Antibody side-chain swaps against a DUF4873 domain-containing protein

The target is a DUF4873 domain-containing protein from an Actinomycetes bacterium.

Target sequence: MSSYVGPAQLVLPDHTCEVEVNLHEFVDLTDALQSHWRGVVMNASFEPAEVVEVHIRIPGRGEAPASLAARRLVGNGLPPFRAS

Starting antibody Fv, numbered sequentially along each chain: VH: EVQLQQSGPELVQPGASVKISCKTSGYTFDYDTIHWVKQSHGKSLEWIGGIDPDTGETSYKQSFKDKATLTVDKSSSTAYMELNSLTSEDSAVYYCATEQSDYWGQGTLVTVSA VL: DILLTQSPAILSVSPGERVSFSCRASQSIKRAVHWFQQRINGSPRLLIEYAKIRLSGIPSRFSGSGSGTDFTLTINSVESEDIADYYCQQQYRRTRTFGSGTKLEIK

Co-folded model of the target and the binder:
């Protein structure tokens, strides 16, 4: 299992925030559709009232889409620290 | 390893109040919302509300706004729900759960004697 | 409130059969639906989150599908241990709601 703890950019529909994240990859070797990643936006001052579709961009690594609910992130496929 | 341990069953009289505890242990994020759920005998699950243990911010289903009060004690990693002005309609099993709902307490049976 | 309508109320099937549970939302909730199993005298157990993601330790015979307003939980080959009530829940808004549940019976 791989993970990332550190700075990231939370890309929202109309602006971008600098955040700290704790992300974890979950690889399913038998069913690629079950591979996903999830995490938490730490020290966030932003908590949406509804689920928001976002991107998490990690400088020098990559960017991946996610669903943000409160401070929780869930994304399908590759995490932003492995994305291409 | 993550566990939510709830306080034991309560037998109470109508008009009284009861305070249910939910102690979290194991690996948890301190900013994880704790949710509370009601299940009357033989009935569906009903969301009551949630509380953010870092900020104390609460949200409630409208029908529970005047019935339930959620609090947290950060130092003991314990969330509380107080139910006031109890009636027989409040007799149920009450659960706490983590924000992702991947961990649930064992449930607390509240029985309001008629 | 976002209403979740589960149908049917009861599914009665033989072991090994494929079974599907329906959950319909009163408005779009995108992927923000979760599925729970509750065996008799047990706490709810999360099976599927965000419509399709199976939790660790959940058998591969369980799968979820859908987005928007129509969601399905499927057990592709029912086993006797699957006797339980099944609930969908929306997390699209902070004020979460549950469906009324579908009881699975094995003939």
């Amino acid at each position: 299992m791989s993970s990332y703890v550190g700075p990231a950019q939370l890309v929202l529909p109309d602006h971008t925030c600098e955040v700290e994240v704790n992300l974890h990859e979950f690889v399913d070797l038998t069913d690629a559709l079950q591979s996903h990643w999830r995490g938490v936006v730490m020290n966030a001052s932003f908590e949406p009232a509804e689920v928001v579709e976002v991107h998490i961009r990690i400088p020098g690594r990559g960017e991946a889409p996610a669903s943000l609910a409160a401070r929780r992130l869930v994304g399908n496929g590759l995490p932003p620290f492995r994305a291409s | 390893e993550v566990q939510l341990q709830q306080s034991g069953p309560e037998l109470v009289q109508p008009g009284a109040s009861v305070k249910i505890s939910c102690k979290t242990s194991g690996y948890t994020f301190d900013y994880d919302t704790i949710h509370w759920v009601k299940q009357s005998h033989g009935k569906s699950l009903e969301w009551i509300g949630g509380i953010d243990p870092d900020t104390g911010e609460t949200s409630y289903k409208q029908s529970f706004k005047d019935k339930a009060t959620l609090t947290v004690d950060k130092s003991s990693s314990t969330a509380y729900m107080e139910l006031n002005s109890l009636t027989s309609e409040d007799s149920a099993v009450y659960y706490c759960a983590t924000e992702q709902s991947d961990y649930w307490g064992q449930g607390t049976l509240v029985t309001v004697s008629a | 409130d976002i209403l979740l309508t589960q149908s049917p109320a009861i599914l009665s099937v033989s072991p090994g059969e494929r079974v599907s549970f329906s959950c319909r939302a009163s408005q779009s909730i995108k992927r923000a639906v979760h599925w729970f199993q509750q065996r008799i005298n047990g706490s709810p157990r999360l099976l599927i989150e965000y419509a399709k993601i199976r939790l660790s330790g959940i058998p591969s015979r369980f799968s979820g599908s859908g987005s928007g307003t129509d969601f399905t939980l499927t057990i592709n080959s029912v086993e006797s241990e699957d006797i339980a009530d099944y609930y969908c829940q929306q997390q699209y808004r902070r004020t979460r709601t549950f469906g009324s549940g579908t009881k699975l019976e094995i003939k």

All structures and binding effects here are computed, not measured, and may be mistaken.

What happens when the starting antibody, our first template, takes the swap VL Arg54Tyr in CDR-L2?

Prediction: The swap is computed to be unfavorable. In the template, VL Arg54 rests against target Gln34 and shares a backbone hydrogen bond with it. The mutant cannot be placed reliably on the target, so its contacts are unknown, but a rigid ring may fit poorly where flexible arginine lay. The template stays.

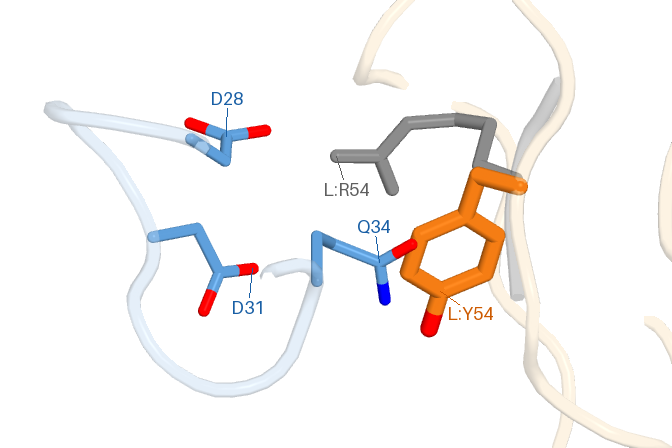
VL Arg54Tyr is overlaid on the template pose near target Asp28, Asp31 and Gln34, with the old side chain gray, the new one orange and target residues blue. Throughout, dashed lines are the polar contacts of just the one model drawn; the text follows the consensus of the predictions, so the two can differ.

What does VL Tyr92Phe, in CDR-L3, do?

Prediction: This mutant is predicted to be beneficial and becomes the template. VL Phe92 keeps the packing against target Glu50 and Val51 and the backbone-to-backbone hydrogen bond with Val51, giving up only the tyrosine's hydrogen bond to Glu50. Polar groups must shed water to pair at an interface, and this bond may not repay that cost.

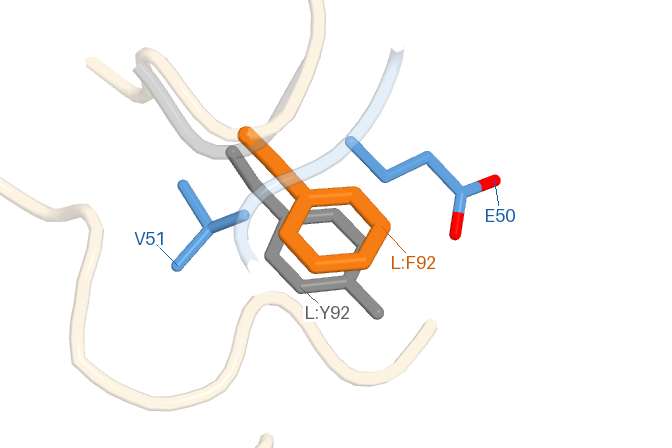
VL Tyr92Phe is shown with target Glu50 and Val51.

How does the template respond to VH Glu99Ile in CDR-H3 together with VL Tyr50Ala in CDR-L2?

Prediction: The pair is computed to be strongly unfavorable and is dropped. VH Glu99 lies against target Arg72, and VL Tyr50 against target Val74, whereas the mutant has no dependable pose. Removing an acid beside an arginine could hurt, as could stripping a ring from a hydrophobic contact, and this mutant cannot separate the two.

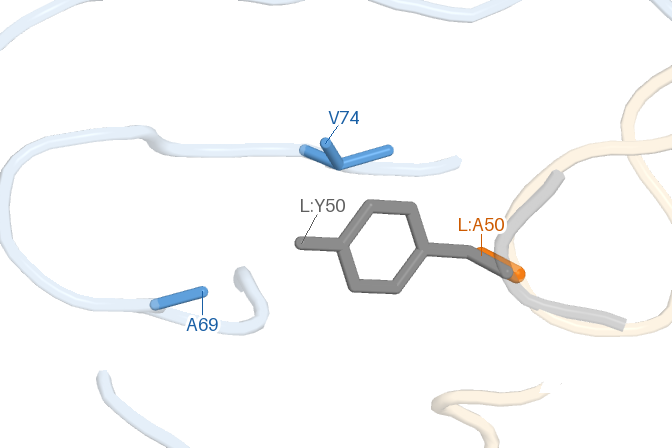
VL Tyr50Ala is overlaid on the template pose beside target Ala69 and Val74.

What is the effect of VL Ile53Val in CDR-L2?

Prediction: It is predicted to be highly deleterious, so isoleucine stays. VL Ile53 packs against target His36, and with valine no convincing binding arrangement emerges. Valine is just one carbon smaller, which suggests that the contact depends on the full reach of isoleucine.

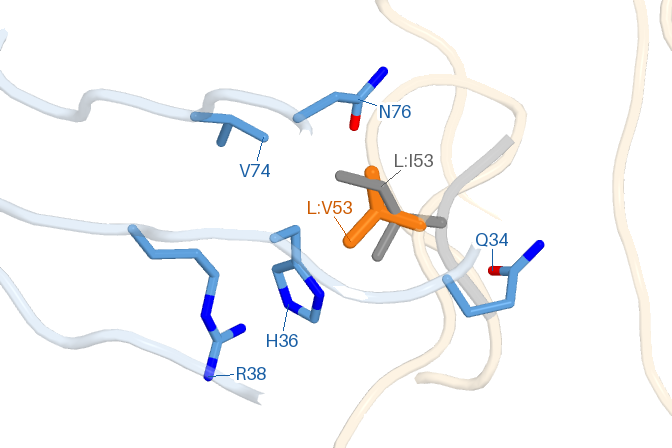
VL Ile53Val is shown among target Gln34, His36, Arg38, Val74 and Asn76.

How does VL Arg94Gly in CDR-L3 fare?

Prediction: The result is computed to be very unfavorable, and the template is unchanged. VL Arg94 forms a salt bridge with target Glu47 and a hydrogen bond to its backbone. The mutant's placement is uncertain, but glycine has no side chain to offer and may also loosen the loop.

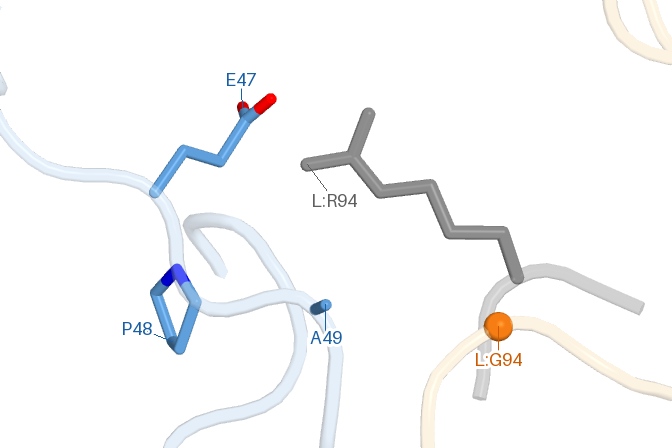
VL Arg94Gly is overlaid on the template pose near target Glu47, Pro48 and Ala49.

What comes of lengthening an acid in CDR-H1 with VH Asp30Glu?

Prediction: The longer acid is predicted to be deleterious and is not adopted here. VH Asp30 has no consistent contact with the target, while VH Glu30 makes a backbone hydrogen bond with target Arg71. That gain does not explain the outcome.

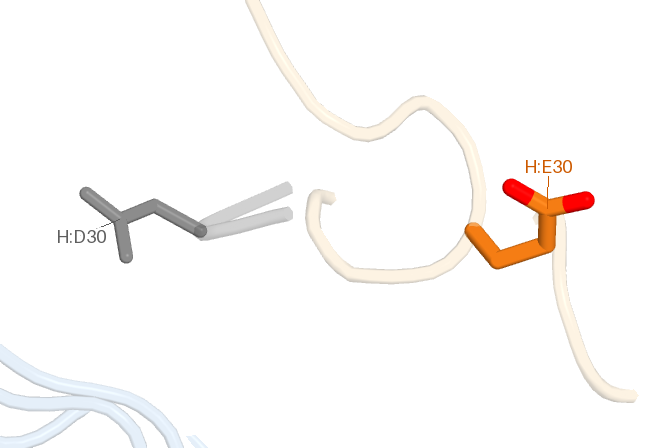
VH Asp30Glu is shown with the template overlaid on the mutant's pose and no target residue near enough to draw.

And what of shortening an amide in CDR-L3 with VL Gln91Asn?

Prediction: This swap is computed to be favorable and joins VL Phe92 in the template. VL Gln91 only grazes target Val51, and VL Asn91 grazes both Val51 and Ala69. The larger change is a shift of the whole antibody. VH Phe29 gains packing against target Phe26 and Arg38, and VH Asp102 forms a salt bridge with Arg38. Meanwhile VL Lys52 and Arg54 lose their backbone hydrogen bonds with target Gln34, and VL Arg94 loses its bond to the backbone of target Glu47. The benefit may come from this repositioning more than from the asparagine's own contacts.

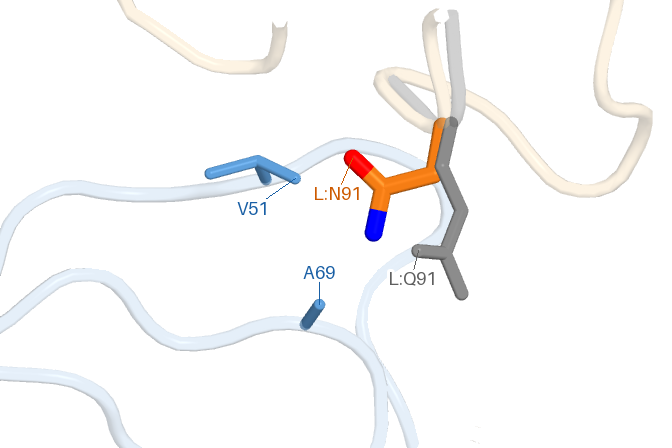
VL Gln91Asn is shown with target Val51 and Ala69.

In this new setting, what does restoring the hydroxyl with VL Phe92Tyr do?

Prediction: The reversal is predicted to be deleterious, so phenylalanine remains. VL Tyr92 regains its hydrogen bond to target Glu50 and keeps the other local contacts. Elsewhere, VH Asp52 comes near the like charge of target Glu47, and packing is lost between VH Phe29 and target Phe26, VL Ala32 and target Val51, and VL Glu49 and target Val74. Accommodating the hydroxyl seems to cost more than its bond returns.

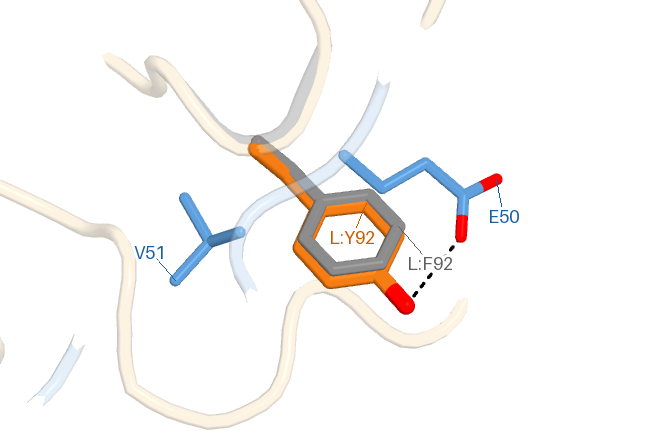
VL Phe92Tyr is shown beside target Glu50 and Val51.

What if a flexible chain replaces a CDR-L2 ring, as in VL Tyr50Met?

Prediction: Methionine is computed to be unfavorable and is not kept. VL Tyr50 lies against target Ser67 and Val74, while VL Met50 holds only Val74. The antibody shifts, gaining hydrogen bonds from VH Thr33 to target Arg71 and, through backbone, from VH Glu99 to target Arg72. However, VH Phe29 leaves target His24, Phe26 and Arg38. A broad ring may seat the antibody in a way that a slender hydrophobic chain cannot.

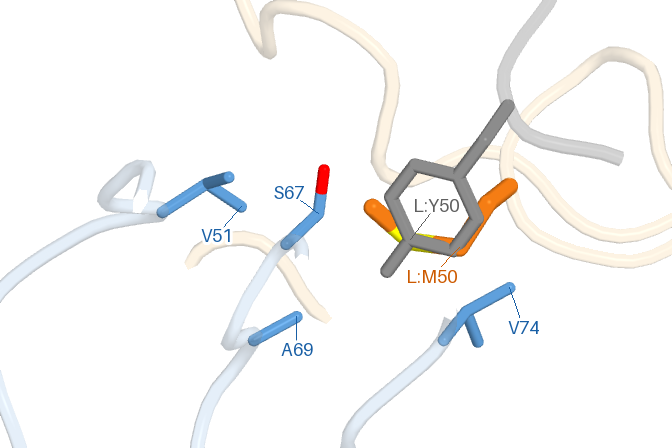
VL Tyr50Met is shown with target Val51, Ser67, Ala69 and Val74.

What follows when VH Asp30Glu is paired with VL Arg93Lys in CDR-L3?

Prediction: Together they are predicted to be strongly beneficial, and both enter the template. By now VH Asp30 has salt bridges with target Arg38 and Arg72 and a backbone hydrogen bond with Arg72, whereas VH Glu30 merely brushes target Arg71. VL Lys93 keeps the arginine's salt bridge with target Glu50 but not its packing. The pose moves: VH Tyr31 settles against target Val40 and Met42, VH Asp54 pairs with target Arg71, and VH Phe29 leaves target His24, Phe26 and Arg38.

The new seating may account for the gain, but neither swap can claim it. VH Asp30Glu was unfavorable alone on an earlier template, and VL Arg93Lys is untested alone.

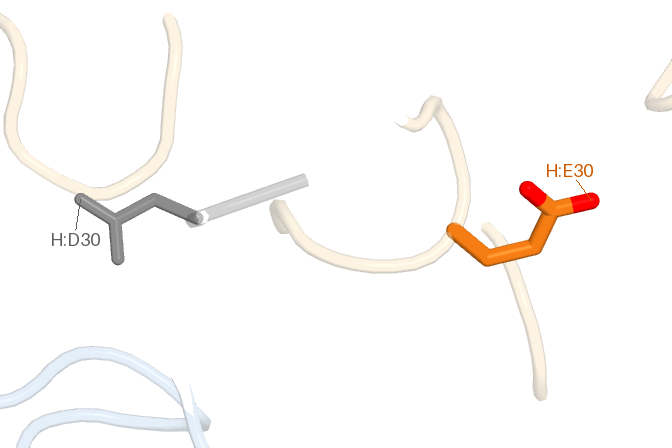
VH Asp30Glu is shown with the previous template overlaid on the double mutant's pose and no target residue near enough to draw.

How does an aliphatic side chain compare with the ring in VL Phe92Leu?

Prediction: Leucine is predicted to be about neutral, and the template keeps phenylalanine. In this pose both residues make just the backbone-to-backbone hydrogen bond with target Val51. That bond needs no ring, which probably explains the tolerance.

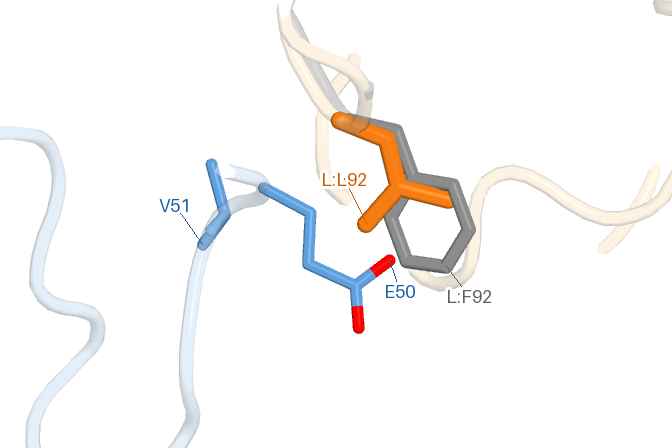
VL Phe92Leu is shown with target Glu50 and Val51.

What does VL Arg54Tyr do on the present template?

Prediction: Here it is computed to be strongly unfavorable, and arginine stays. VL Arg54 again has its packing and backbone hydrogen bond with target Gln34, and now also a salt bridge with target Asp28. The mutant finds no trustworthy pose. Tyrosine cannot supply the positive charge, which may be why the penalty is larger than before.

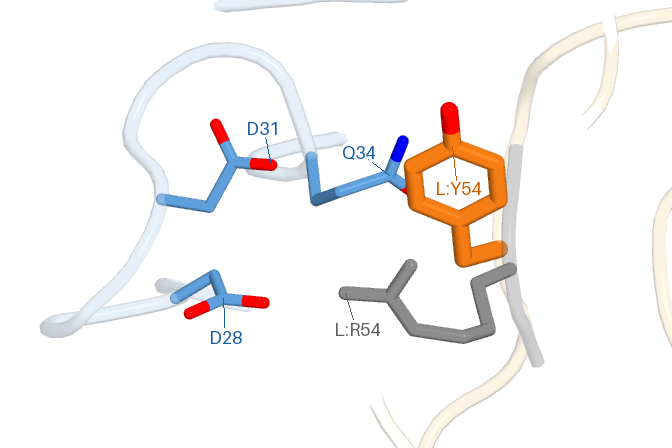
VL Arg54Tyr is overlaid on the template pose near target Asp28, Asp31 and Gln34.

What happens when VL Ile53Thr brings a hydroxyl into CDR-L2?

Prediction: The mutant is predicted to be severely deleterious and is set aside. VL Ile53 packs against target His36 and Asn76, and VL Thr53 trades this for a hydrogen bond to Asn76. VL Phe92 and Lys93 gain packing against target Glu50, but VH Gln100 loses its hydrogen bond to target Arg38, VH Glu99 leaves target Ala70, and VL Glu49 leaves target Val74. Taken with valine, this points to a need for nonpolar bulk at this position.

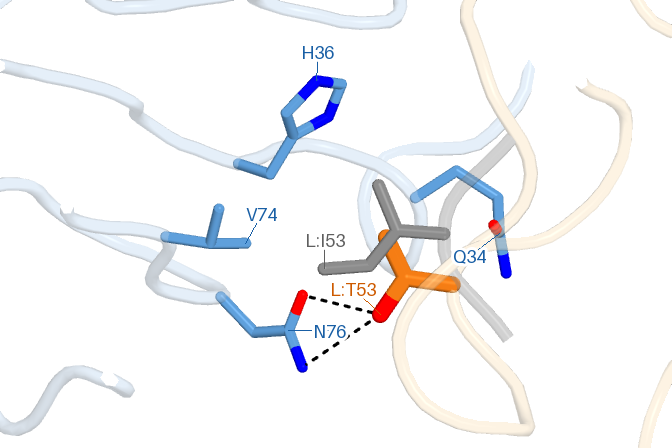
VL Ile53Thr is shown with target Gln34, His36, Val74 and Asn76.

How do VH Gln100Asp in CDR-H3 and VL Phe92Tyr work in combination?

Prediction: The combination is computed to be highly unfavorable, leaving the template as it is. VH Gln100 hydrogen bonds to target Arg38 and lies against Arg72, and VH Asp100 exchanges both for a salt bridge with Arg72. VL Tyr92 adds a hydrogen bond to target Glu50 and packing against Glu50 and Val51. Salt bridges form from VL Arg54 to target Asp31 and from VL Arg94 to target Glu47, but the one from VH Asp102 to target Arg38 disappears, as does some packing at target Val40 and Ala70. A weaker hold on Arg38 may outweigh the new charge pairs. Tyrosine was already disfavored alone, so the aspartate's share is unclear.

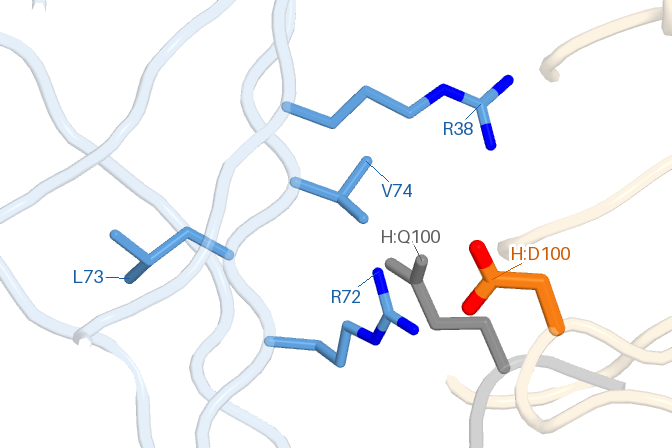
VH Gln100Asp is shown with target Arg38, Arg72, Leu73 and Val74.

What results from VL Arg31Tyr in CDR-L1 along with VL Arg54Phe?

Prediction: These swaps are predicted to be strongly deleterious, and neither is kept. VL Arg31 has a salt bridge with target Glu53 and a hydrogen bond to Ser67, while VL Arg54 engages target Asp28 and Gln34. How the mutant would sit is unresolved. Both swaps remove a positive charge facing an acid, a plausible cause, though their separate costs are unknown.

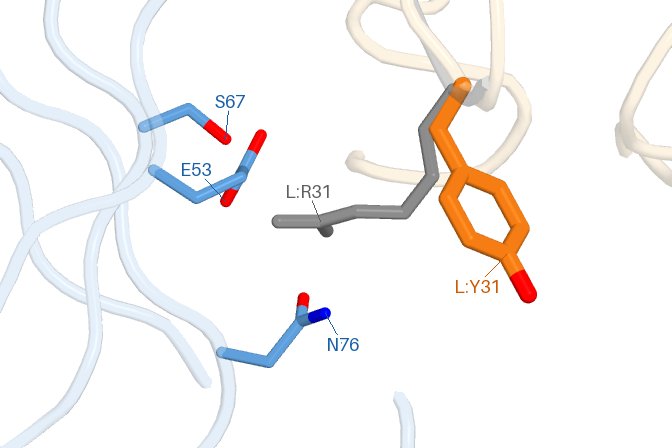
VL Arg31Tyr is overlaid on the template pose near target Glu53, Ser67 and Asn76.

What about VL Tyr50Ser, which offers a hydroxyl on a small side chain?

Prediction: Serine is computed to be very unfavorable, so tyrosine stays. VL Tyr50 spreads across target Val51, Ser67 and Val74, while VL Ser50 makes no lasting contact. VL Arg31 also loses its bonds to target Glu53 and Ser67, and VH Gln100 its bond to target Arg38. The ring appears both to cover this largely nonpolar patch and to steady other contacts.

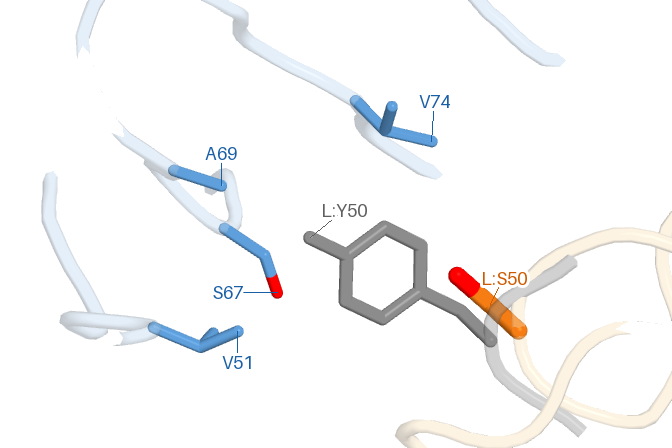
VL Tyr50Ser is shown with target Val51, Ser67, Ala69 and Val74.

The best design carries VH Asp30Glu with VL Gln91Asn, Tyr92Phe and Arg93Lys. It is computed to be far more favorable than the starting antibody, and its interface is modelled with confidence.

Final sequence: VH: EVQLQQSGPELVQPGASVKISCKTSGYTFEYDTIHWVKQSHGKSLEWIGGIDPDTGETSYKQSFKDKATLTVDKSSSTAYMELNSLTSEDSAVYYCATEQSDYWGQGTLVTVSA VL: DILLTQSPAILSVSPGERVSFSCRASQSIKRAVHWFQQRINGSPRLLIEYAKIRLSGIPSRFSGSGSGTDFTLTINSVESEDIADYYCQQNFKRTRTFGSGTKLEIK

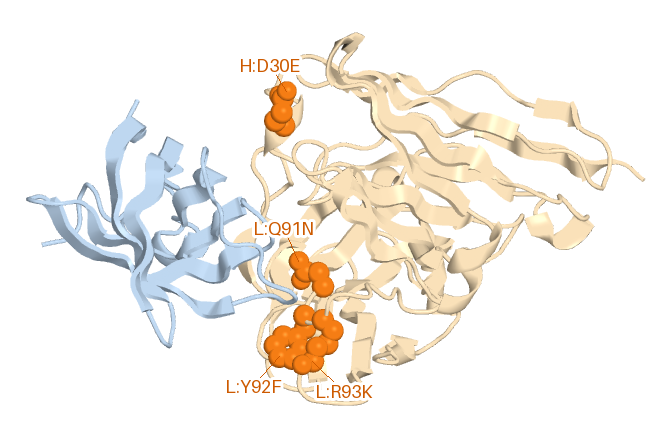
The whole final complex is shown with the target pale blue, the antibody pale orange and the side chains that differ from the start as orange spheres.

Against this target, the predictions favor a CDR-L2 that keeps its large side chains: the ring of VL Tyr50 over target Val51, Ser67 and Val74, the nonpolar bulk of VL Ile53 against target His36 and Asn76, and the long, positive VL Arg54 beside target Asp28 and Gln34. At VL position 92, whose backbone pairs with target Val51, they favor nonpolar phenylalanine or leucine, and at VL position 91 they prefer asparagine to glutamine.

The favored model also matches charges. VH Asp32 meets target Arg72, VH Asp52 and Asp54 meet target Arg71, and VH Asp102 and VL Glu49 meet target Arg38, supported by neutral VH Gln100. VL Arg31 and Lys93 answer target Glu53 and Glu50, while VH Tyr31 covers the hydrophobic target Val40 and Met42. These roles rest on modelled contacts, without single swaps to confirm them.

The predictions argue against smaller side chains at VL positions 50 and 53, aromatic rings in place of VL Arg54, glycine at VL position 94 and tyrosine at VL position 92. They also discourage adding a hydrogen bond or salt bridge at the expense of packing elsewhere in the interface.